The target is a DUF4426 domain-containing protein from Gammaproteobacteria. Its binding site combines a face of β-strands with a neighbouring helical stretch, and the binder is a nanobody (VHH). Every structure and outcome here is a model prediction, not an experimental result.

Target sequence: MRVALSILLSLCLLGTAQAEQKQRFGNYDVHYSIVNTTFLKPDVAKAYGITRGDDRFILNISVRELQADGSDVARKSEVSGTVFNLIHRKSLDFQEIDERDAIYYIAQFTADNKEMLDFTLSIKPDSSARSYKLQFNKKLYTGK

Starting nanobody: EVQLVESGGGLVQAGGSLRLSCVASGITLSRFATAWYRQPPGNERDWVATIFLGKPVYADSVKGRFTVSRDNAKNTLYLQMNSLEPEDTATYYCWDPSKDIWGQGTLVTVSS

Modelled complex:
Amino acid sequence: MRVALSILLSLCLLGTAQAEQKQRFGNYDVHYSIVNTTFLKPDVAKAYGITRGDDRFILNISVRELQADGSDVARKSEVSGTVFNLIHRKSLDFQEIDERDAIYYIAQFTADNKEMLDFTLSIKPDSSARSYKLQFNKKLYTGK
Amino acid sequence: EVQLVESGGGLVQAGGSLRLSCVASGITLSRFATAWYRQPPGNERDWVATIFLGKPVYADSVKGRFTVSRDNAKNTLYLQMNSLEPEDTATYYCWDPSKDIWGQGTLVTVSS
């Protein structure tokens, strides 16, 4: 009875939580998100060495360590990985951007319209002896 | 349910100020890219301001008058608008481009 109610409530909450793009590994929250490069003004993209295009995207990884008081802090990490379509697997080239209380790992990649891509990432926070494996898929849409 | 909800719009005299809020629920606002857009009456949506990789970037028309910020603890994006002009009249939207979701908008009317 309590387990059945908890499962039902968890399914409802999981439905809302599926819009949240993060995964927890131990005391680390790893946030991942993708934006189309056309979001950026040309001069901003140039400043970060980003090539803009309808078929060009940025993957961001941010690693946060949960603290005892319920806050979190950014953690430098070793981040690597690949992106796979139905045919090719390509390595992602991550750039670290350290902005005080936030640290970003961004990688550029291309995709065709409606292409389903599989990402396999290895993340080793500097404060961890372990690497964590993050896997997800994403359907990409070119243009706006 | 997943949504972005803007608030803080209203009628204001030219030269006045407003602070808009965008509160996310059911999701965490992207930590790496969020934006404000506006749609003047009868026109297309125009870009206003972005926070990208923790840094604010502004359209030339609002630079020096508008300030974008975010409060991660409150899951909220802000737009402080000062020295408002009648040309700032628009419906203002927040956008999370990583999830491709928009808020419902909040109307700002600047009278002369």
């Amino acid at each position: 009875m309590r387990v059945a109610l908890s499962i039902l409530l968890s399914l409802c909450l999981l439905g809302t939580a599926q819009a949240e793009q993060k995964q927890r590994f131990g005391n680390y929250d790893v946030h991942y998100s993708i934006v189309n490069t056309t979001f950026l003004k040309p001069d901003v993209a140039k400043a970060y060495g980003i090539t803009r295009g309808d078929d060009r995207f940025i993957l961001n990884i941010s690693v946060r360590e949960l603290q005892a008081d319920g806050s979190d802090v950014a953690r430098k990490s070793e981040v690597s990985g690949t992106v796979f379509n139905l045919i090719h697997r390509k390595s992602l080239d991550f750039q670290e951007i350290d902005e005080r209380d936030a640290i970003y790992y961004i990688a550029q990649f291309t995709a065709d319209n409606k292409e389903m891509l599989d990402f396999t990432l290895s993340i080793k926070p500097d404060s961890s002896a372990r690497s964590y494996k993050l896997q997800f898929n994403k359907k990409l849409y070119t243009g706006k | 349910e997943v949504q972005l909800v803007e608030s803080g719009g209203g009628l204001v005299q030219a030269g006045g100020s407003l602070r808009l809020s965008c509160v996310a629920s059911g999701i965490t606002l992207s930590r790496f890219a969020t934006a404000w857009y506006r749609q003047p009456p009868g026109n297309e949506r125009d870009w206003v301001a972005t926070i990208f990789l923790g840094k604010p970037v502004y359209a030339d028309s609002v630079k020096g008058r508008f300030t974008v910020s975010r409060d991660n603890a409150k899951n909220t994006l802000y737009l402080q608008m000062n020295s408002l002009e009648p040309e700032d009249t628009a419906t203002y939207y927040c956008w999370d481009p990583s999830k491709d979701i928009w808020g419902q908008g909040t109307l700002v009317t600047v009278s002369s």

Numbering runs sequentially along each chain, not by an antibody scheme. Each mutant is built on the best design so far, the baseline, and compared with it.

The first mutant is T28S+S98G. Thr28 in CDR1 grazes target Glu20, while Ser98 in CDR3 lightly touches target Gln21, Ser33, Ile34, Val35 and Lys138. Its predicted affinity comes out behind the baseline. The pose shifts, Ser28 has no steady partner, and Gly98 no longer reaches target Ser33 or Lys138. Glycine may loosen the loop, though either substitution could be responsible.

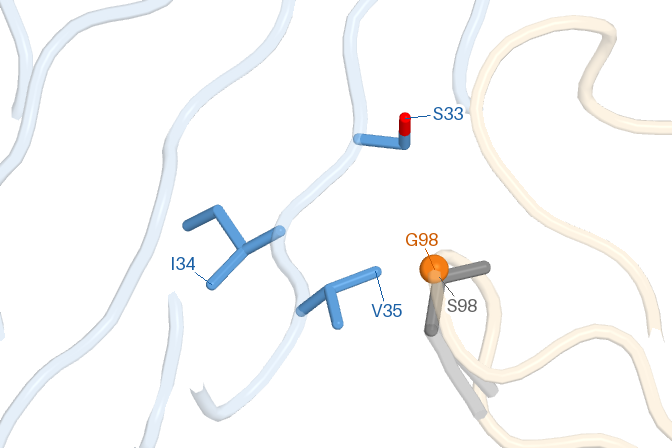
S98G beside target Ser33, Ile34 and Val35, with the old side chain gray, the new one orange and target residues blue. These views use one predicted model apiece and draw its polar contacts as dashes; some don't hold up in repeat predictions, and the text doesn't count them.

L53F+K99R changes CDR2's Leu53, which rests against target Tyr48, Tyr104 and Ile106, and CDR3's Lys99, which brushes target Ala19. The pair is expected to weaken the complex. No reliable pose emerges, so crowding by the larger side chains is only a guess.

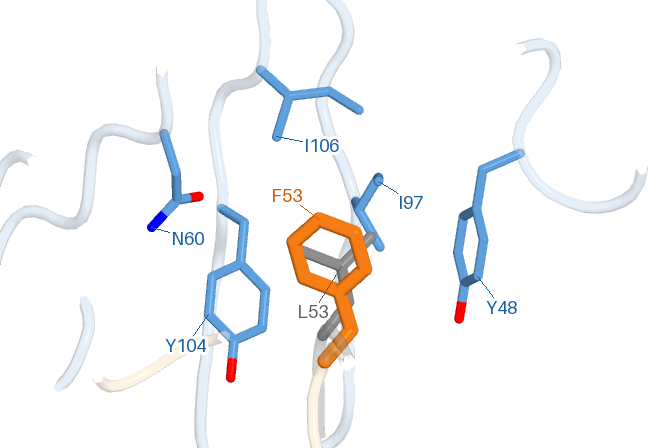
L53F among target Tyr48, Asn60, Ile97, Tyr104 and Ile106.

L53D+G54T replaces the same leucine along with Gly54, whose backbone hydrogen-bonds to target Tyr104. With both introduced, predicted affinity falls sharply. The pose is uncertain, but a carboxylate would plausibly be costly in the leucine's greasy surroundings.

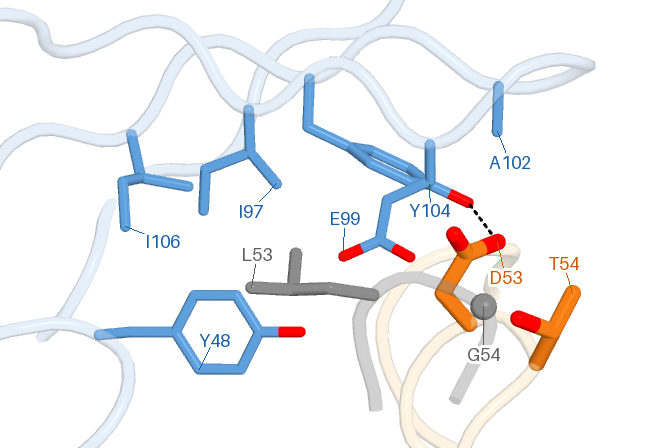
L53D+G54T near target Tyr48, Ile97, Glu99, Tyr104 and Ile106.

R31N removes a CDR1 arginine that forms a salt bridge with target Asp72 but also lies near the like-charged target Arg64. Modelled affinity comes out ahead, making this the new baseline. Asn31 only skims target Tyr104, so relief from repulsion may be worth more than the salt bridge.

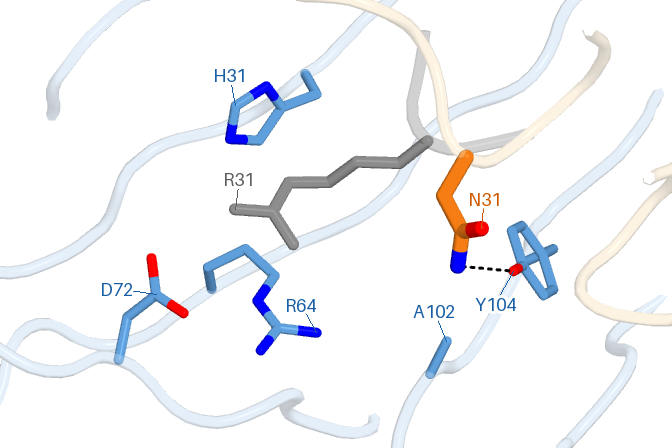
R31N with target His31, Arg64, Asp72 and Tyr104.

T50I+F52Y alters CDR2, where Thr50 lies against target Phe39 and Phe52 nestles among target Leu40, Val44, Tyr48, Ile50 and Ile58. Expect a much weaker complex. The model cannot place this mutant with confidence; one possibility is that the hydrophobic pocket has no use for tyrosine's hydroxyl.

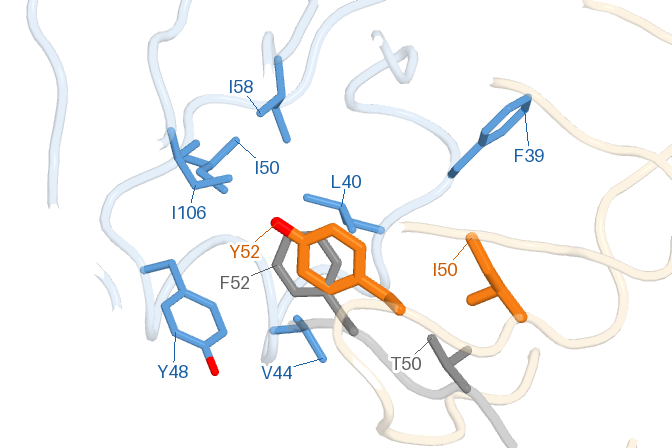
T50I+F52Y beside target Phe39, Leu40, Val44, Tyr48, Ile50 and Ile58.

In A33S+L53V, the outgoing Ala33 of CDR1 contacts target Phe39, and Leu53 contacts target Tyr48, Ile97, Tyr104 and Ile106. Predicted affinity drops steeply, again without a trustworthy pose. Valine may be too short for the leucine's patch, although the serine could contribute too.

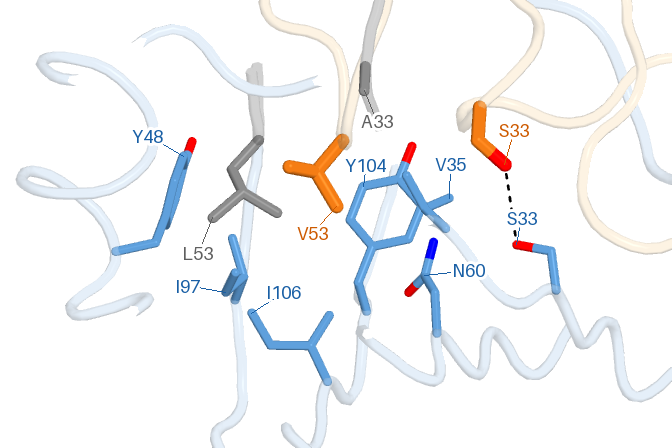
A33S+L53V with target Ser33, Val35, Tyr48, Ile97, Tyr104 and Ile106.

S98A+K99S takes away Ser98, in light contact around target Ser33 to Val35, and Lys99, now leaning on target Gln21. Set against the baseline, its computed affinity is higher, and both substitutions carry forward. Ala98 keeps most of the light contacts, Ser99 has no lasting partner, and binder Ala35 leaves target Phe39. These contacts do not explain the gain.

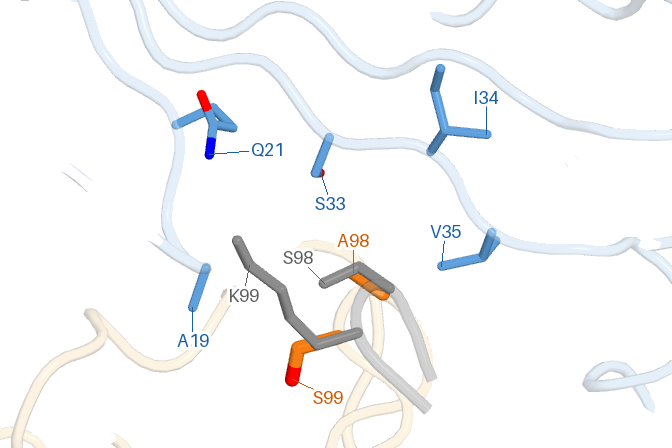
S98A+K99S near target Ala19, Gln21, Ser33, Ile34 and Val35.

N31T+F52H swaps Asn31, which skims target Tyr104, and Phe52 in its hydrophobic pocket. This is expected to weaken the complex greatly. Thr31 meets target His31 and Ser62 and makes a backbone hydrogen bond to target Asn60. His52 touches target Phe39, Leu40 and Val44 but misses Tyr48, Ile50 and Ile58, and binder Lys55 loses its salt bridge to target Glu99. A smaller, more polar ring probably fills the pocket poorly, though it is not tested alone.

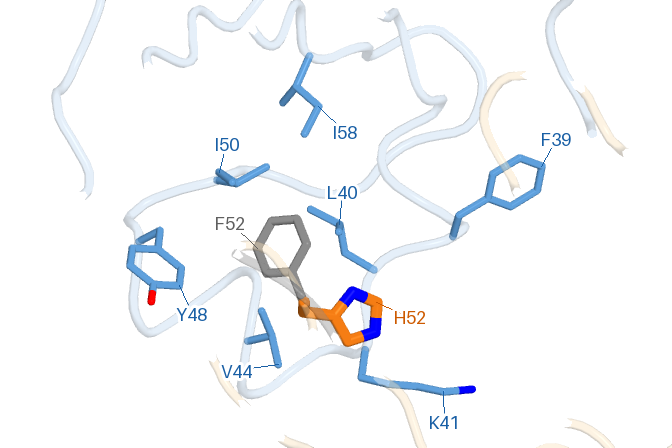
F52H among target Phe39, Leu40, Val44, Tyr48, Ile50 and Ile58.

G54W+V57T changes Gly54, backbone-bonded to target Tyr104, and CDR2's Val57, which sits against target Val44. Predicted affinity holds about steady, so the baseline stays. Trp54 lies along target Glu99 and Arg100, and Thr57 meets target Lys41. These contacts may offset the loss of the Lys55 salt bridge and of Leu53's contact with target Ile106.

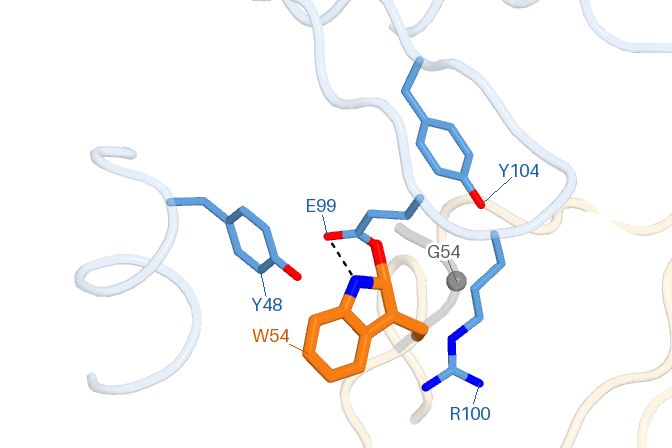
G54W with target Tyr48, Glu99, Arg100 and Tyr104.

T34G+G54S replaces that glycine again, plus CDR1's Thr34, which just reaches target Phe39. Its predicted affinity comes out ahead, and it becomes the baseline. Gly34 still grazes the phenylalanine, while Ser54 hydrogen-bonds to target Glu99 through side chain and backbone. In CDR1, Thr28 gains a backbone bond to target Gln21, Ser30 bonds to target Ser33, and Asn31 settles against target His31. Together these seem to outweigh losing the Lys55 salt bridge, Leu53's contact with target Ile106 and Val57's with target Val44.

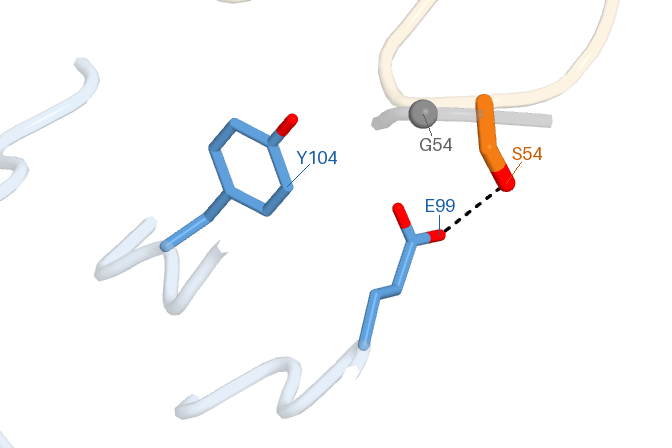
G54S beside target Glu99 and Tyr104.

F32L trims a CDR1 ring that spreads over target Ser33, Val35, Ile58, Asn60, Tyr104 and Ile106. The complex is predicted to weaken. Leu32 retains only target Val35 and Asn60, and binder Asn31 slips off target His31. This single substitution suggests that the strand face needs the ring's breadth as well as its hydrophobicity.

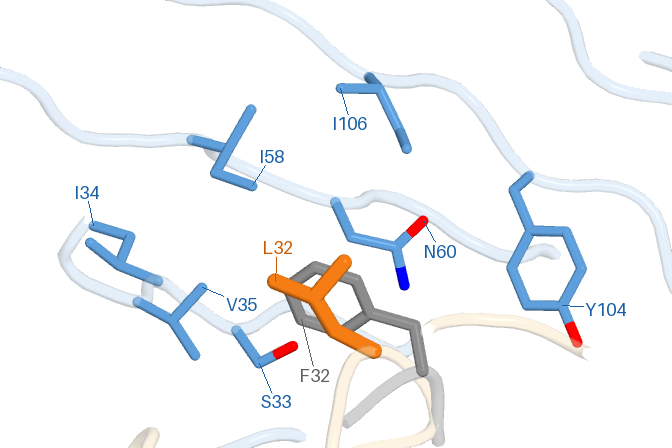
F32L over target Ser33, Val35, Ile58, Asn60, Tyr104 and Ile106.

T28H+S30E alters Thr28, whose backbone bonds to target Glu20 and Gln21, and Ser30, which bonds to target Ser33. With the pair in place, modelled affinity falls. His28 presses against target His31 and Glu30 hydrogen-bonds to it, while binder Asn31 loses contact with it. The larger side chains apparently trade the existing bonds for a poorer arrangement.

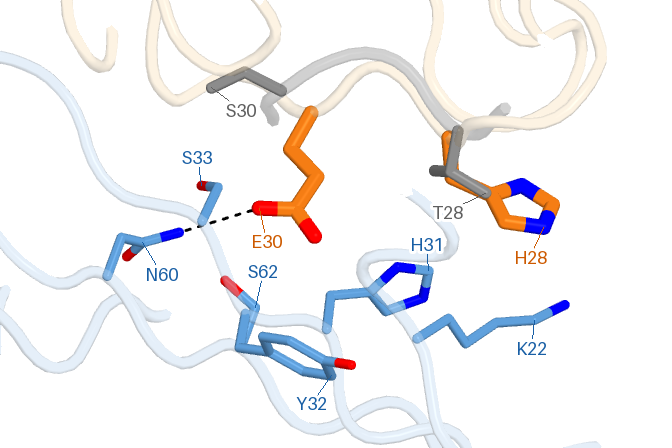
T28H+S30E near target Lys22, His31 and Ser33, with the old binder laid onto the new pose.

S99R lengthens a CDR3 serine that hardly reaches target Gln21. Its computed affinity trails the baseline. Arg99 lies against that glutamine and Asn31 gains a backbone bond to target Tyr104, but binder Thr28, Ser30 and Asn31 let go of target Gln21, Ser33 and His31, respectively. A long side chain here seems to unsettle CDR1.

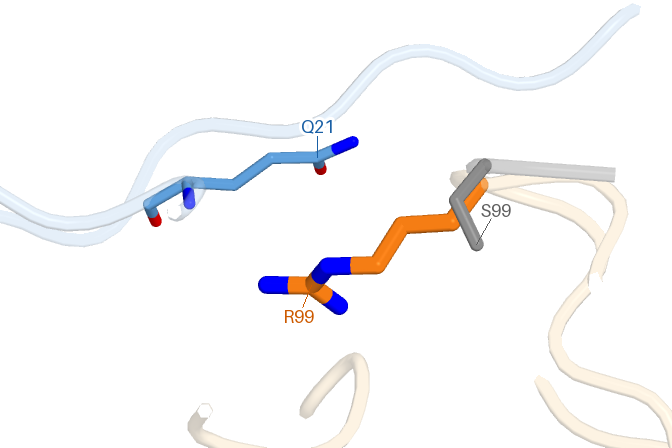
S99R beside target Gln21.

T28Q+G34L replaces Thr28, backbone-bonded to target Glu20 and Gln21, and Gly34, at the fringe of target Phe39. Expect a weaker complex. Gln28 merely brushes target Gln21, Lys22 and His31, and Leu34 adds no real packing. Binder Ser30 loses its bond to target Ser33, and Asn31 loses target His31 and Ser62, so a displaced CDR1 is the likely cost.

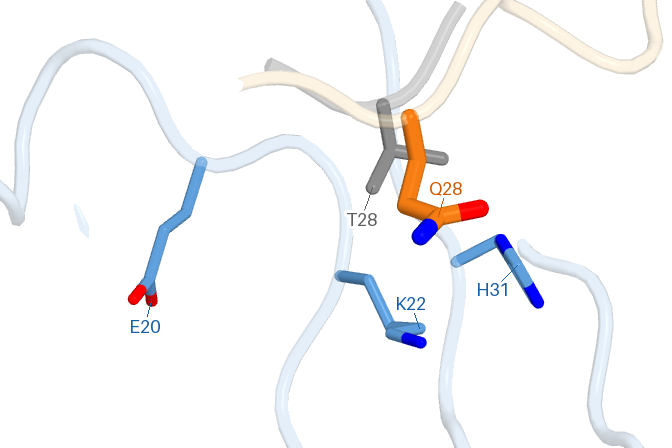
T28Q near target Glu20, Lys22 and His31.

A33G+K55L changes Ala33, against target Phe39, and CDR2's Lys55, now against target Tyr48. Predicted affinity rises, and this mutant takes over as the baseline. Gly33 has no steady contact, while Leu55 meets target Val44. Asn31 gains hydrogen bonds to target His31, Ser33 and Asn60, although Phe32 leaves target Tyr104 and Phe52 leaves target Ile50. Leucine plausibly suits the hydrophobic helix, and glycine may let CDR1 settle, but their effects cannot be separated.

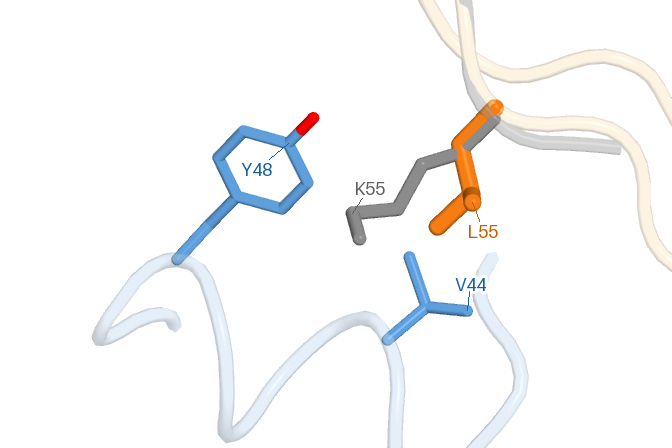
K55L with target Val44 and Tyr48, with the old binder laid onto the new pose.

L53F+S99N replaces Leu53, among target Tyr48, Ile97, Tyr104 and Ile106, and Ser99, just touching target Gln21. Its predicted affinity comes out far behind. Phe53 keeps those neighbours and adds target Asn60, Asn99 meets target Ala19, and Asn31 leans on target Tyr104. However, binder Thr28, Ser30 and Asn31 lose hydrogen bonds to target Gln21, Ser33 and His31. Extra bulk at either position may push CDR1 out of place.

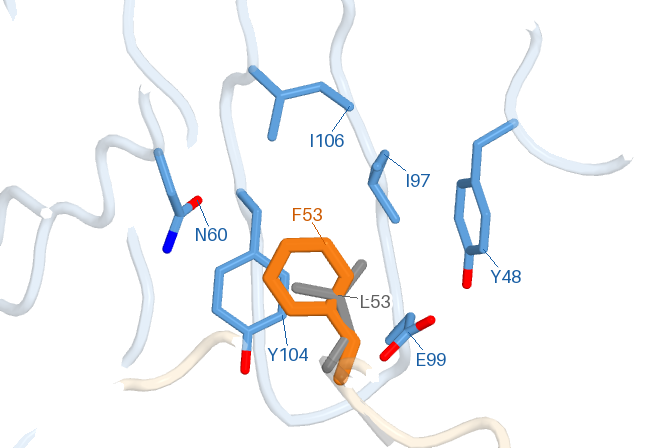
L53F among target Tyr48, Asn60, Ile97, Tyr104 and Ile106.

The best design overall is therefore R31N+A33G+T34G+G54S+K55L+S98A+K99S. It is predicted to bind far better than the start, with a confidently modelled interface.

Final nanobody: EVQLVESGGGLVQAGGSLRLSCVASGITLSNFGGAWYRQPPGNERDWVATIFLSLPVYADSVKGRFTVSRDNAKNTLYLQMNSLEPEDTATYYCWDPASDIWGQGTLVTVSS

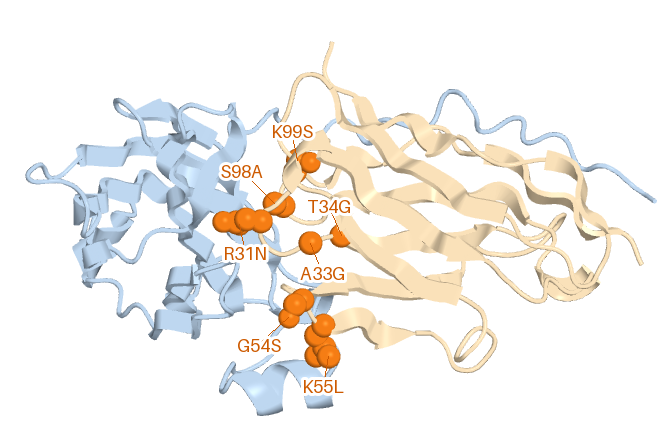
The whole final complex, with the target pale blue, the binder pale orange and side chains that differ from the start as orange spheres.

For this target, the predictions favor a hydrophobic centre. Binder Phe32 covers the strands around target Val35 and Ile58, Phe52 fills the pocket by target Leu40, Val44 and Tyr48, and Leu53 fits between target Tyr48 and Tyr104. Leu55 adds contact with target Val44, while binder Thr50, Trp95 and Pro97 surround target Phe39.

At the edges, they favor short, neutral hydrogen-bonding residues: Thr28 by target Gln21, Ser30 by target Ser33, Asn31 among target His31, Ser33, Asn60 and Ser62, and Ser54 by target Glu99. Small residues suit binder positions 33, 34, 98 and 99, with Ala98 bonding through its backbone to target Lys138.

The clearest things to avoid are arginine at binder positions 31 and 99 and shrinking Phe32 to leucine, each tested alone. More polar rings at 52, replacements for Leu53 and larger residues at 28 and 30 are also disfavored, though that evidence comes only from paired substitutions.